# Mutating a minibinder against a Thiothrix ketosteroid isomerase homolog

The target is a ketosteroid isomerase homolog from Thiothrix.

Target sequence: MMNSIEQTLYETLHGWYEAIHLHDLQTAADMLTPDFRIVEHTEILDKAELLARLEDGMAYGTQTSELVDFNAQSQGDFAWATLRNCEVWTPNDAEPPMDLEFVETVIFQYLDGRWLIAHYHATNTNPLPPPDTEA

Starting binder sequence: MSRSERLLAAVLEFYREQRATGESMPNAVAKRLDDVIEDEGLTEDVEALGLSLSQILRPIMQGDVEALVRLVREAEDN

This is the structural model for those sequences.
Amino acid sequence: MMNSIEQTLYETLHGWYEAIHLHDLQTAADMLTPDFRIVEHTEILDKAELLARLEDGMAYGTQTSELVDFNAQSQGDFAWATLRNCEVWTPNDAEPPMDLEFVETVIFQYLDGRWLIAHYHATNTNPLPPPDTEA
Amino acid sequence: MSRSERLLAAVLEFYREQRATGESMPNAVAKRLDDVIEDEGLTEDVEALGLSLSQILRPIMQGDVEALVRLVREAEDN
Repeated sequence: MMNSIEQTLYETLHGWYEAIHLHDLQTAADMLTPDFRIVEHTEILDKAELLARLEDGMAYGTQTSELVDFNAQSQGDFAWATLRNCEVWTPNDAEPPMDLEFVETVIFQYLDGRWLIAHYHATNTNPLPPPDTEA
Repeated sequence: MSRSERLLAAVLEFYREQRATGESMPNAVAKRLDDVIEDEGLTEDVEALGLSLSQILRPIMQGDVEALVRLVREAEDN
């Protein structure tokens, strides 16, 4: 059972993913702090760089997310969370959907009466071991 | 080098980079893979092999290098 601030942070992150799923990049951008940073591969990207990648990638598919094991803490106007993101990606090229899993760290900042996403890092995991199969 | 060998060399390099830290957004990964294929001059080879971008992307995102190799090599045999 999540407390009220943890529930608010969960809804903030989930809403961010929903905006991305709907290709609503303006809403997704408005949920990020002005100084937002994301760790992506070997790079650290700012807000404009992330949004450009989301825009460039819109033609390739859509995603949905289920956020599991969400755990958050706050101190003042600052909060941090860890979670598991069980994601389904549906490509636009008629190939079957793909199940993906990430473990994530998210940092939030309370600004102008609302919680915004300040930092984001996700690491792809192996969501399931391969089934045992007779050779 | 055959079509499949050229493609395999490029996508195995992409596989290693993606599995090391991994981009978190599949659309961005798909875009980056598409760009690598284009920059290596492999767009027509992928088409000639009857492969789609998402077919190549799936084993990469799932961390299954054996499936990636098999996919590309079997595409040449067909």

All structures and effects on binding described here come from computation, not experiment.

## M25E

M25E leaves predicted binding about where it is in the starting design, our first reference. Met25, in a binder loop, rests against the target's helical Leu50 and Leu54. Glutamate gives up those greasy contacts and hydrogen-bonds to target Gln63 as the binder repositions, with its Ser24 moving from target Phe102 to Asn124. The new contacts may offset the lost ones. Met25 stays.

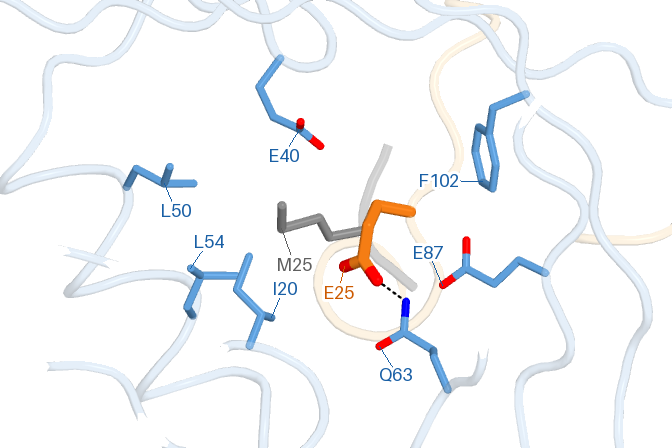
M25E near target Leu50, Leu54 and Gln63, with the old side chain in gray, the new one in orange and target residues in blue. In every panel, a dashed line is a polar contact in that particular model; only those that persist from model to model count as bonds in the text.

## S52L

The S52L mutant is a far poorer predicted binder. The binder's loop residue Ser52 only grazes target Asp93 and Glu95, and with leucine there the complex cannot be modelled reliably. A bulky hydrocarbon may be a bad neighbor for this acidic loop, though no contacts are available to confirm it. The mutation is dropped.

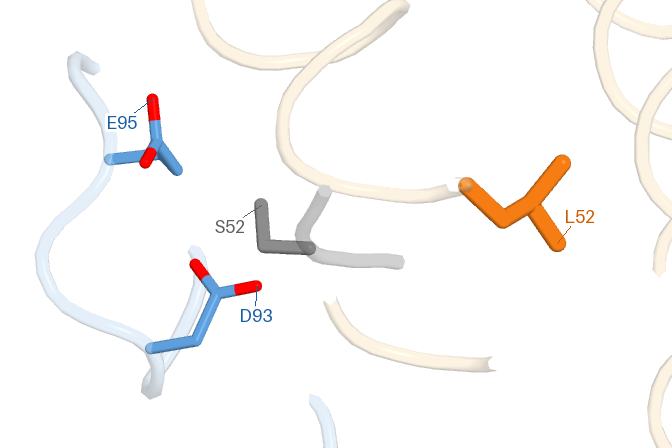
S52L laid onto the earlier design's pose, beside target Asp93 and Glu95.

## Q55N

Q55N is computed to be roughly neutral. Gln55, in the binder's fourth helix, leans against target Glu95, and the shorter asparagine hydrogen-bonds to that same residue. Either amide seems an acceptable partner, so the reference keeps glutamine.

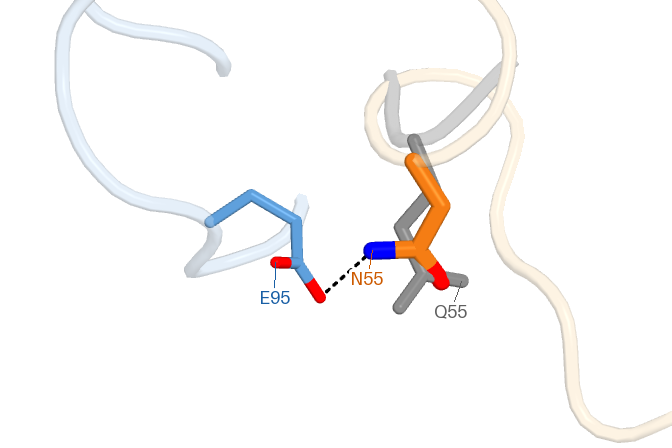
Q55N next to target Glu95.

## K31R, D34N and R58L

Together, K31R, D34N and R58L are computed to be strongly unfavorable. In the reference's second helix, Lys31 lies against target Asp56 and Tyr60, while Asp34 touches and hydrogen-bonds to Tyr60. In its fourth helix, Arg58 hydrogen-bonds to the backbone of target Pro96 and Pro97 and rests on Met98.

The mutant has no trustworthy modelled placement. Leucine cannot make arginine's side-chain hydrogen bonds, and asparagine removes a charge beside Tyr60, but this mutant cannot tell us which change matters. None is kept.

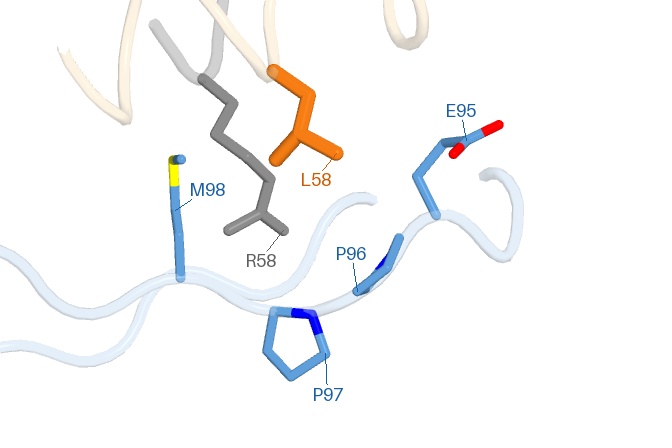
R58L with target Glu95, Pro96, Pro97 and Met98.

## P26K

P26K makes a poorer predicted binder. Pro26, at the start of the binder's second helix, sits against target Trp89 and Leu100. Lysine reaches both too, and binder Arg19 gains a hydrogen bond to the backbone of target Pro129, so the contacts do not explain the decline. Proline's compact, rigid ring may better suit both the helix start and this hydrophobic surface. It stays.

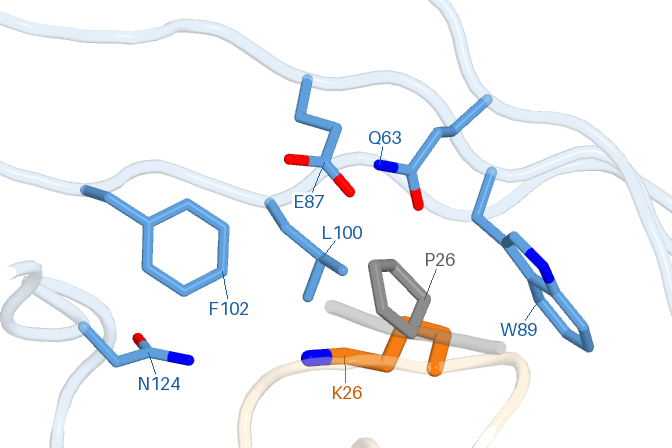
P26K among target residues including Trp89 and Leu100.

## K31A

Trimming the second helix's Lys31 with K31A is computed to be unfavorable. Alanine still touches target Tyr60 but no longer reaches Asp56, and binder Ser54 loses its backbone hydrogen bond to target Asp93. A methyl group probably covers the tyrosine ring less well than lysine's long chain. The reference is unchanged.

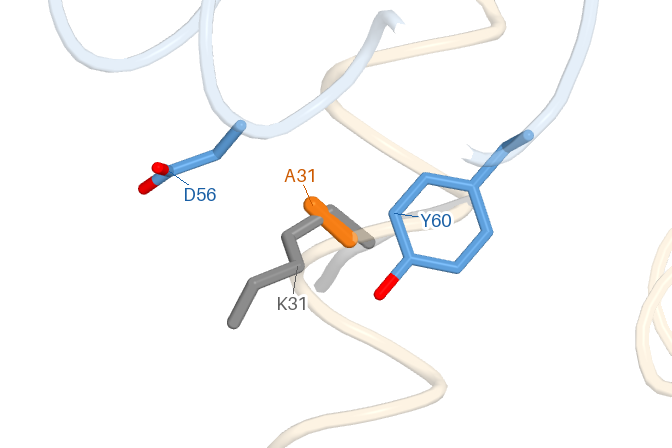
K31A beside target Asp56 and Tyr60.

## T21L

Predicted binding hardly moves with T21L. Thr21, in a binder loop, only brushes target His41, Thr42 and Thr123. Leucine makes firmer contact with His41, but the added hydrophobic bulk brings no computed benefit and is not adopted.

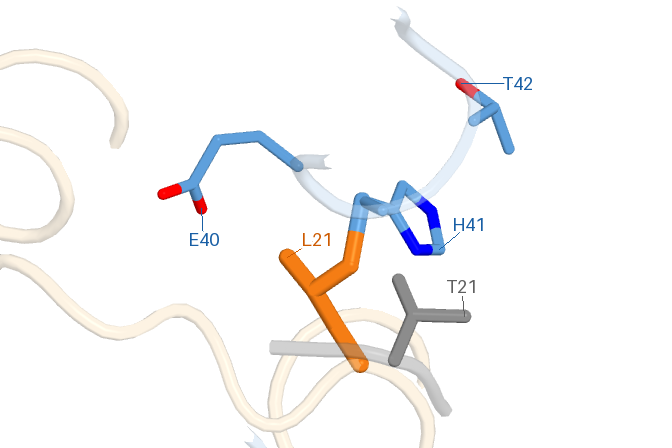
T21L near target Glu40, His41 and Thr42.

## E17K

The charge reversal E17K yields neither a better nor a poorer predicted binder. Glu17, in the binder's first helix, forms a backbone hydrogen bond with target His41, whereas lysine has no lasting contact with the target. Neither that bond nor the negative charge appears essential. The reference retains Glu17.

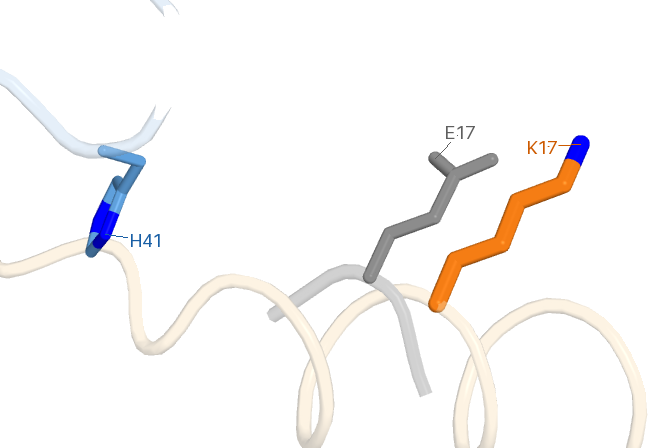
E17K and target His41.

## K31R

On its own, K31R is computed to make little difference, and it is not carried forward. Arginine keeps the second helix's contact with target Tyr60 and loses the one with Asp56. Alanine also lost Asp56 but fared worse, which suggests that a long side chain over Tyr60 matters more than reaching the aspartate.

The result also points toward D34N, R58L or the combination as the trouble in the triple mutant.

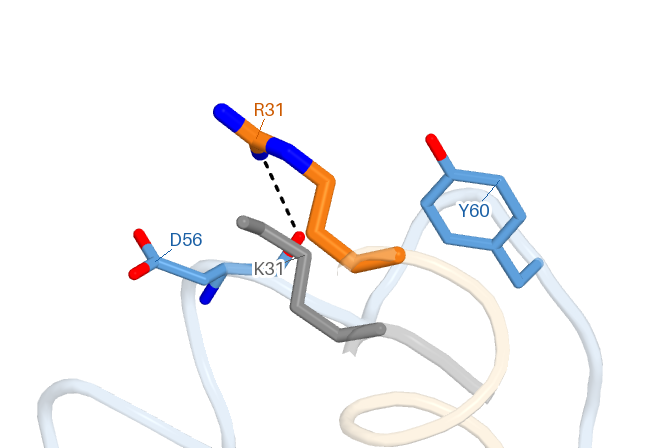
K31R beside target Asp56 and Tyr60.

## E17A

E17A is about as good a predicted binder as the reference. Like lysine, alanine at this first-helix position loses the backbone hydrogen bond to target His41. Elsewhere, binder Ser52 gains a hydrogen bond to target Glu95. Position 17 evidently tolerates quite different side chains, and glutamate remains.

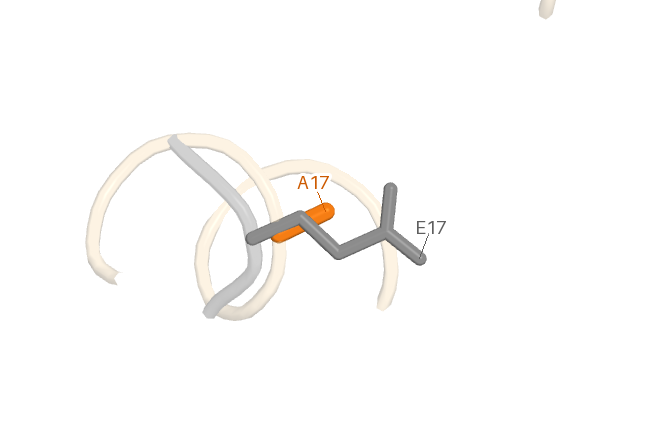
E17A, with the old binder laid onto the new pose and no target residue close enough to draw.

## T21S

T21S gives a better predicted binder. Removing threonine's methyl group swaps this loop residue's faint contacts with target His41, Thr42 and Thr123 for an equally faint one with Asn124. Binder Glu23 also loses its salt bridge to target Arg53, so the contacts offer no clear reason for the gain.

Since both threonine and leucine do less well, a small polar side chain may let the loop settle more comfortably. This mutant becomes the reference.

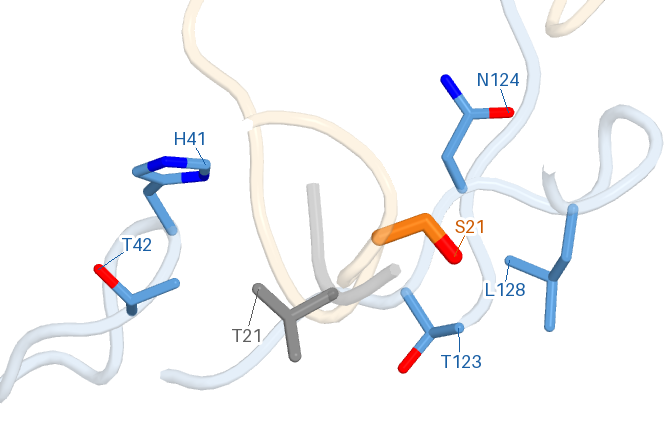
T21S near target His41, Thr42, Thr123 and Asn124.

## P26H

P26H is computed to be unfavorable. In the new reference, Pro26 at the head of the second helix touches target Glu87, Trp89 and Leu100. Histidine keeps only the last two, and binder Met61 comes away from target Met98 and Leu100. With lysine also falling short, this site seems to prefer proline's compact shape to larger, polar side chains. Proline is retained.

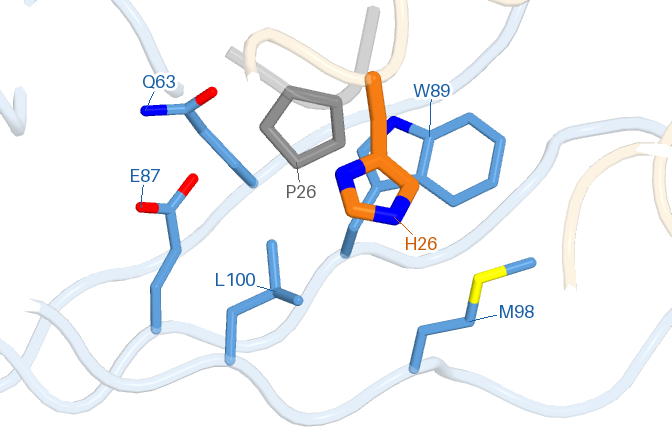
P26H with target Glu87, Trp89, Met98 and Leu100.

## L53E

With L53E, the design becomes a poorer predicted binder. Leu53, in the binder's fourth helix, lies against target Tyr60, and glutamate makes no persistent contact in its place. The salt bridge from binder Glu23 to target Arg53 returns without rescuing the mutant. The likely cost is the loss of a hydrophobic partner for the tyrosine ring, and Leu53 stays.

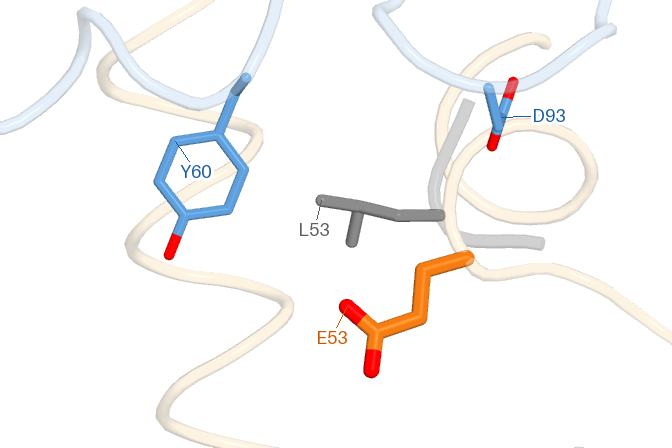
L53E near target Tyr60 and Asp93.

## N27G

N27G is computed to be favorable. Asn27, in the binder's second helix, presses against target Gly57 and Gly61 and hydrogen-bonds to their backbones and to Trp89. Glycine only skims Gly57, Tyr60 and Trp89, and binder Leu57 loses its contact with Trp89 as well.

In exchange, target Arg53 gains contacts with binder Met25 and Ala28 and regains its salt bridge with Glu23. Removing the side chain may let the binder nestle against the target helix, which would make fit more valuable here than asparagine's hydrogen bonds. This mutant, carrying T21S and N27G, is the new reference.

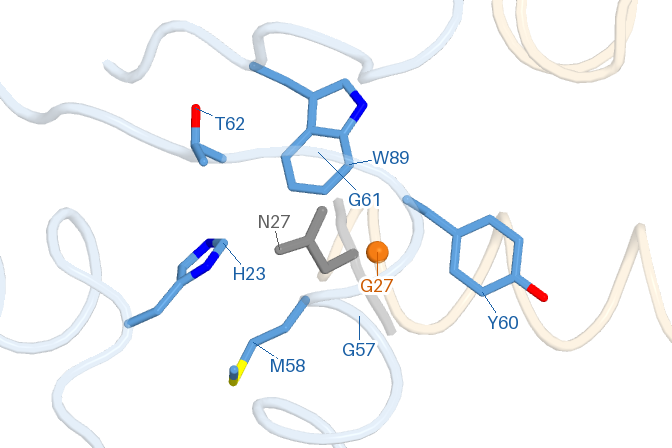
N27G among target residues including Gly57, Tyr60, Gly61 and Trp89.

## Q18N

Q18N has no appreciable effect on predicted binding. Neither glutamine nor asparagine at this position in the binder's first helix engages the target consistently. Binder Ser24 picks up a backbone hydrogen bond to target Glu40, but the reference stands.

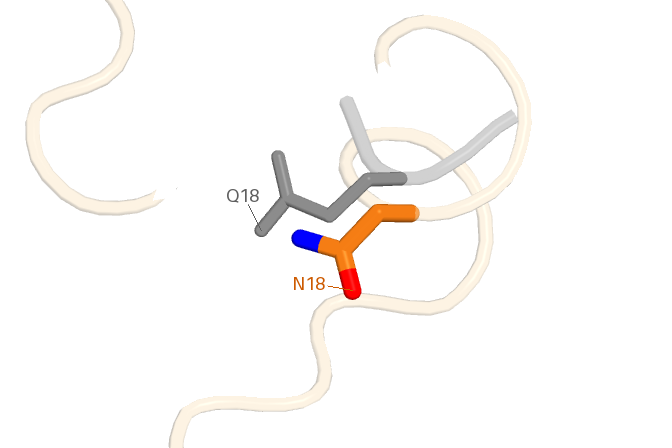
Q18N, with no target residue close enough to draw.

## S2T, Q18N and Q62D

Combining S2T, Q18N and Q62D produces a better predicted binder. Position 2, near the binder's N terminus, and position 18, in its first helix, have no stable target contacts before or after. Gln62, in the fourth helix, grazes target Pro127, and aspartate loses even that.

The binder shifts on the target. Its Arg19 gains a backbone hydrogen bond to target His41, its Glu23 settles against His41, and its Ser24 makes the backbone hydrogen bond to Glu40. Meanwhile, binder Glu23 parts from target Arg53, and binder Met61 from target Leu100.

The benefit therefore looks indirect. Q18N alone was neutral and the other two are not tested separately, so no single mutation can take the credit. All three are kept.

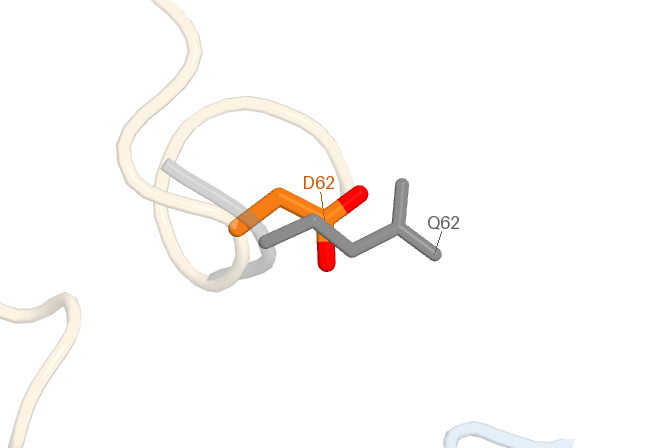
Q62D, with no target residue close enough to draw.

## What this target wants from a binder

The best design overall carries S2T, Q18N, T21S, N27G and Q62D. It is a far better predicted binder than the starting design, and its interface is modelled with confidence.

Final binder sequence: MTRSERLLAAVLEFYRENRASGESMPGAVAKRLDDVIEDEGLTEDVEALGLSLSQILRPIMDGDVEALVRLVREAEDN

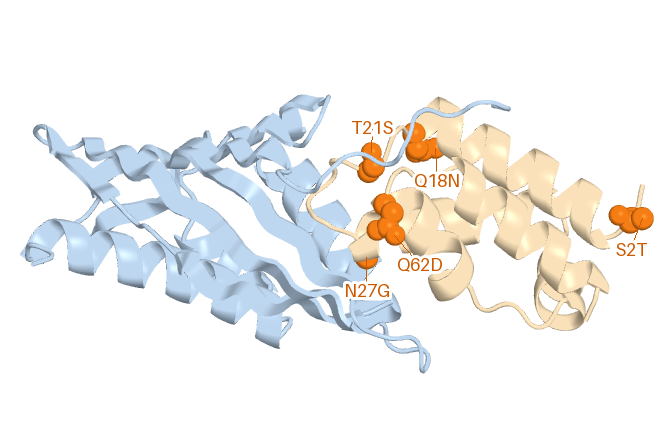
The whole final complex, with the target in pale blue, the binder in pale orange and side chains that differ from the start as orange spheres.

The predictions favor covering the target's aromatic and hydrophobic residues. Target Tyr60 is surrounded by binder Ala30, Lys31, Asp34 and Leu53, and does best with a long side chain at 31, either lysine or arginine, and a hydrophobic one at 53. Binder Pro26 suits target Trp89 and Leu100, with Leu57 and Met61 extending the contact to target Met98. Binder Met25 lies against target Leu50 and Leu54, although glutamate is tolerated in that position.

They also favor small residues at two binder positions: glycine at 27, facing the target helix around Gly57, and serine at 21, which in the final model makes a backbone hydrogen bond to target Asn124.

Polar contacts complete the modelled interface. Binder Ser52 and Ser54 hydrogen-bond to target Glu95 and Asp93, respectively, and Arg58 to the backbone of Pro96 and Pro97. Binder Arg19 and Ser24 link to target His41 and Glu40. Of these positions only 52 is tested alone, so the rest are supported mainly by the modelled structure. Binder positions 17, 18 and 55 accept the substitutions tried.

The predictions argue against leucine at binder position 52, lysine or histidine at 26, alanine at 31, glutamate at 53, and the combination of K31R, D34N and R58L.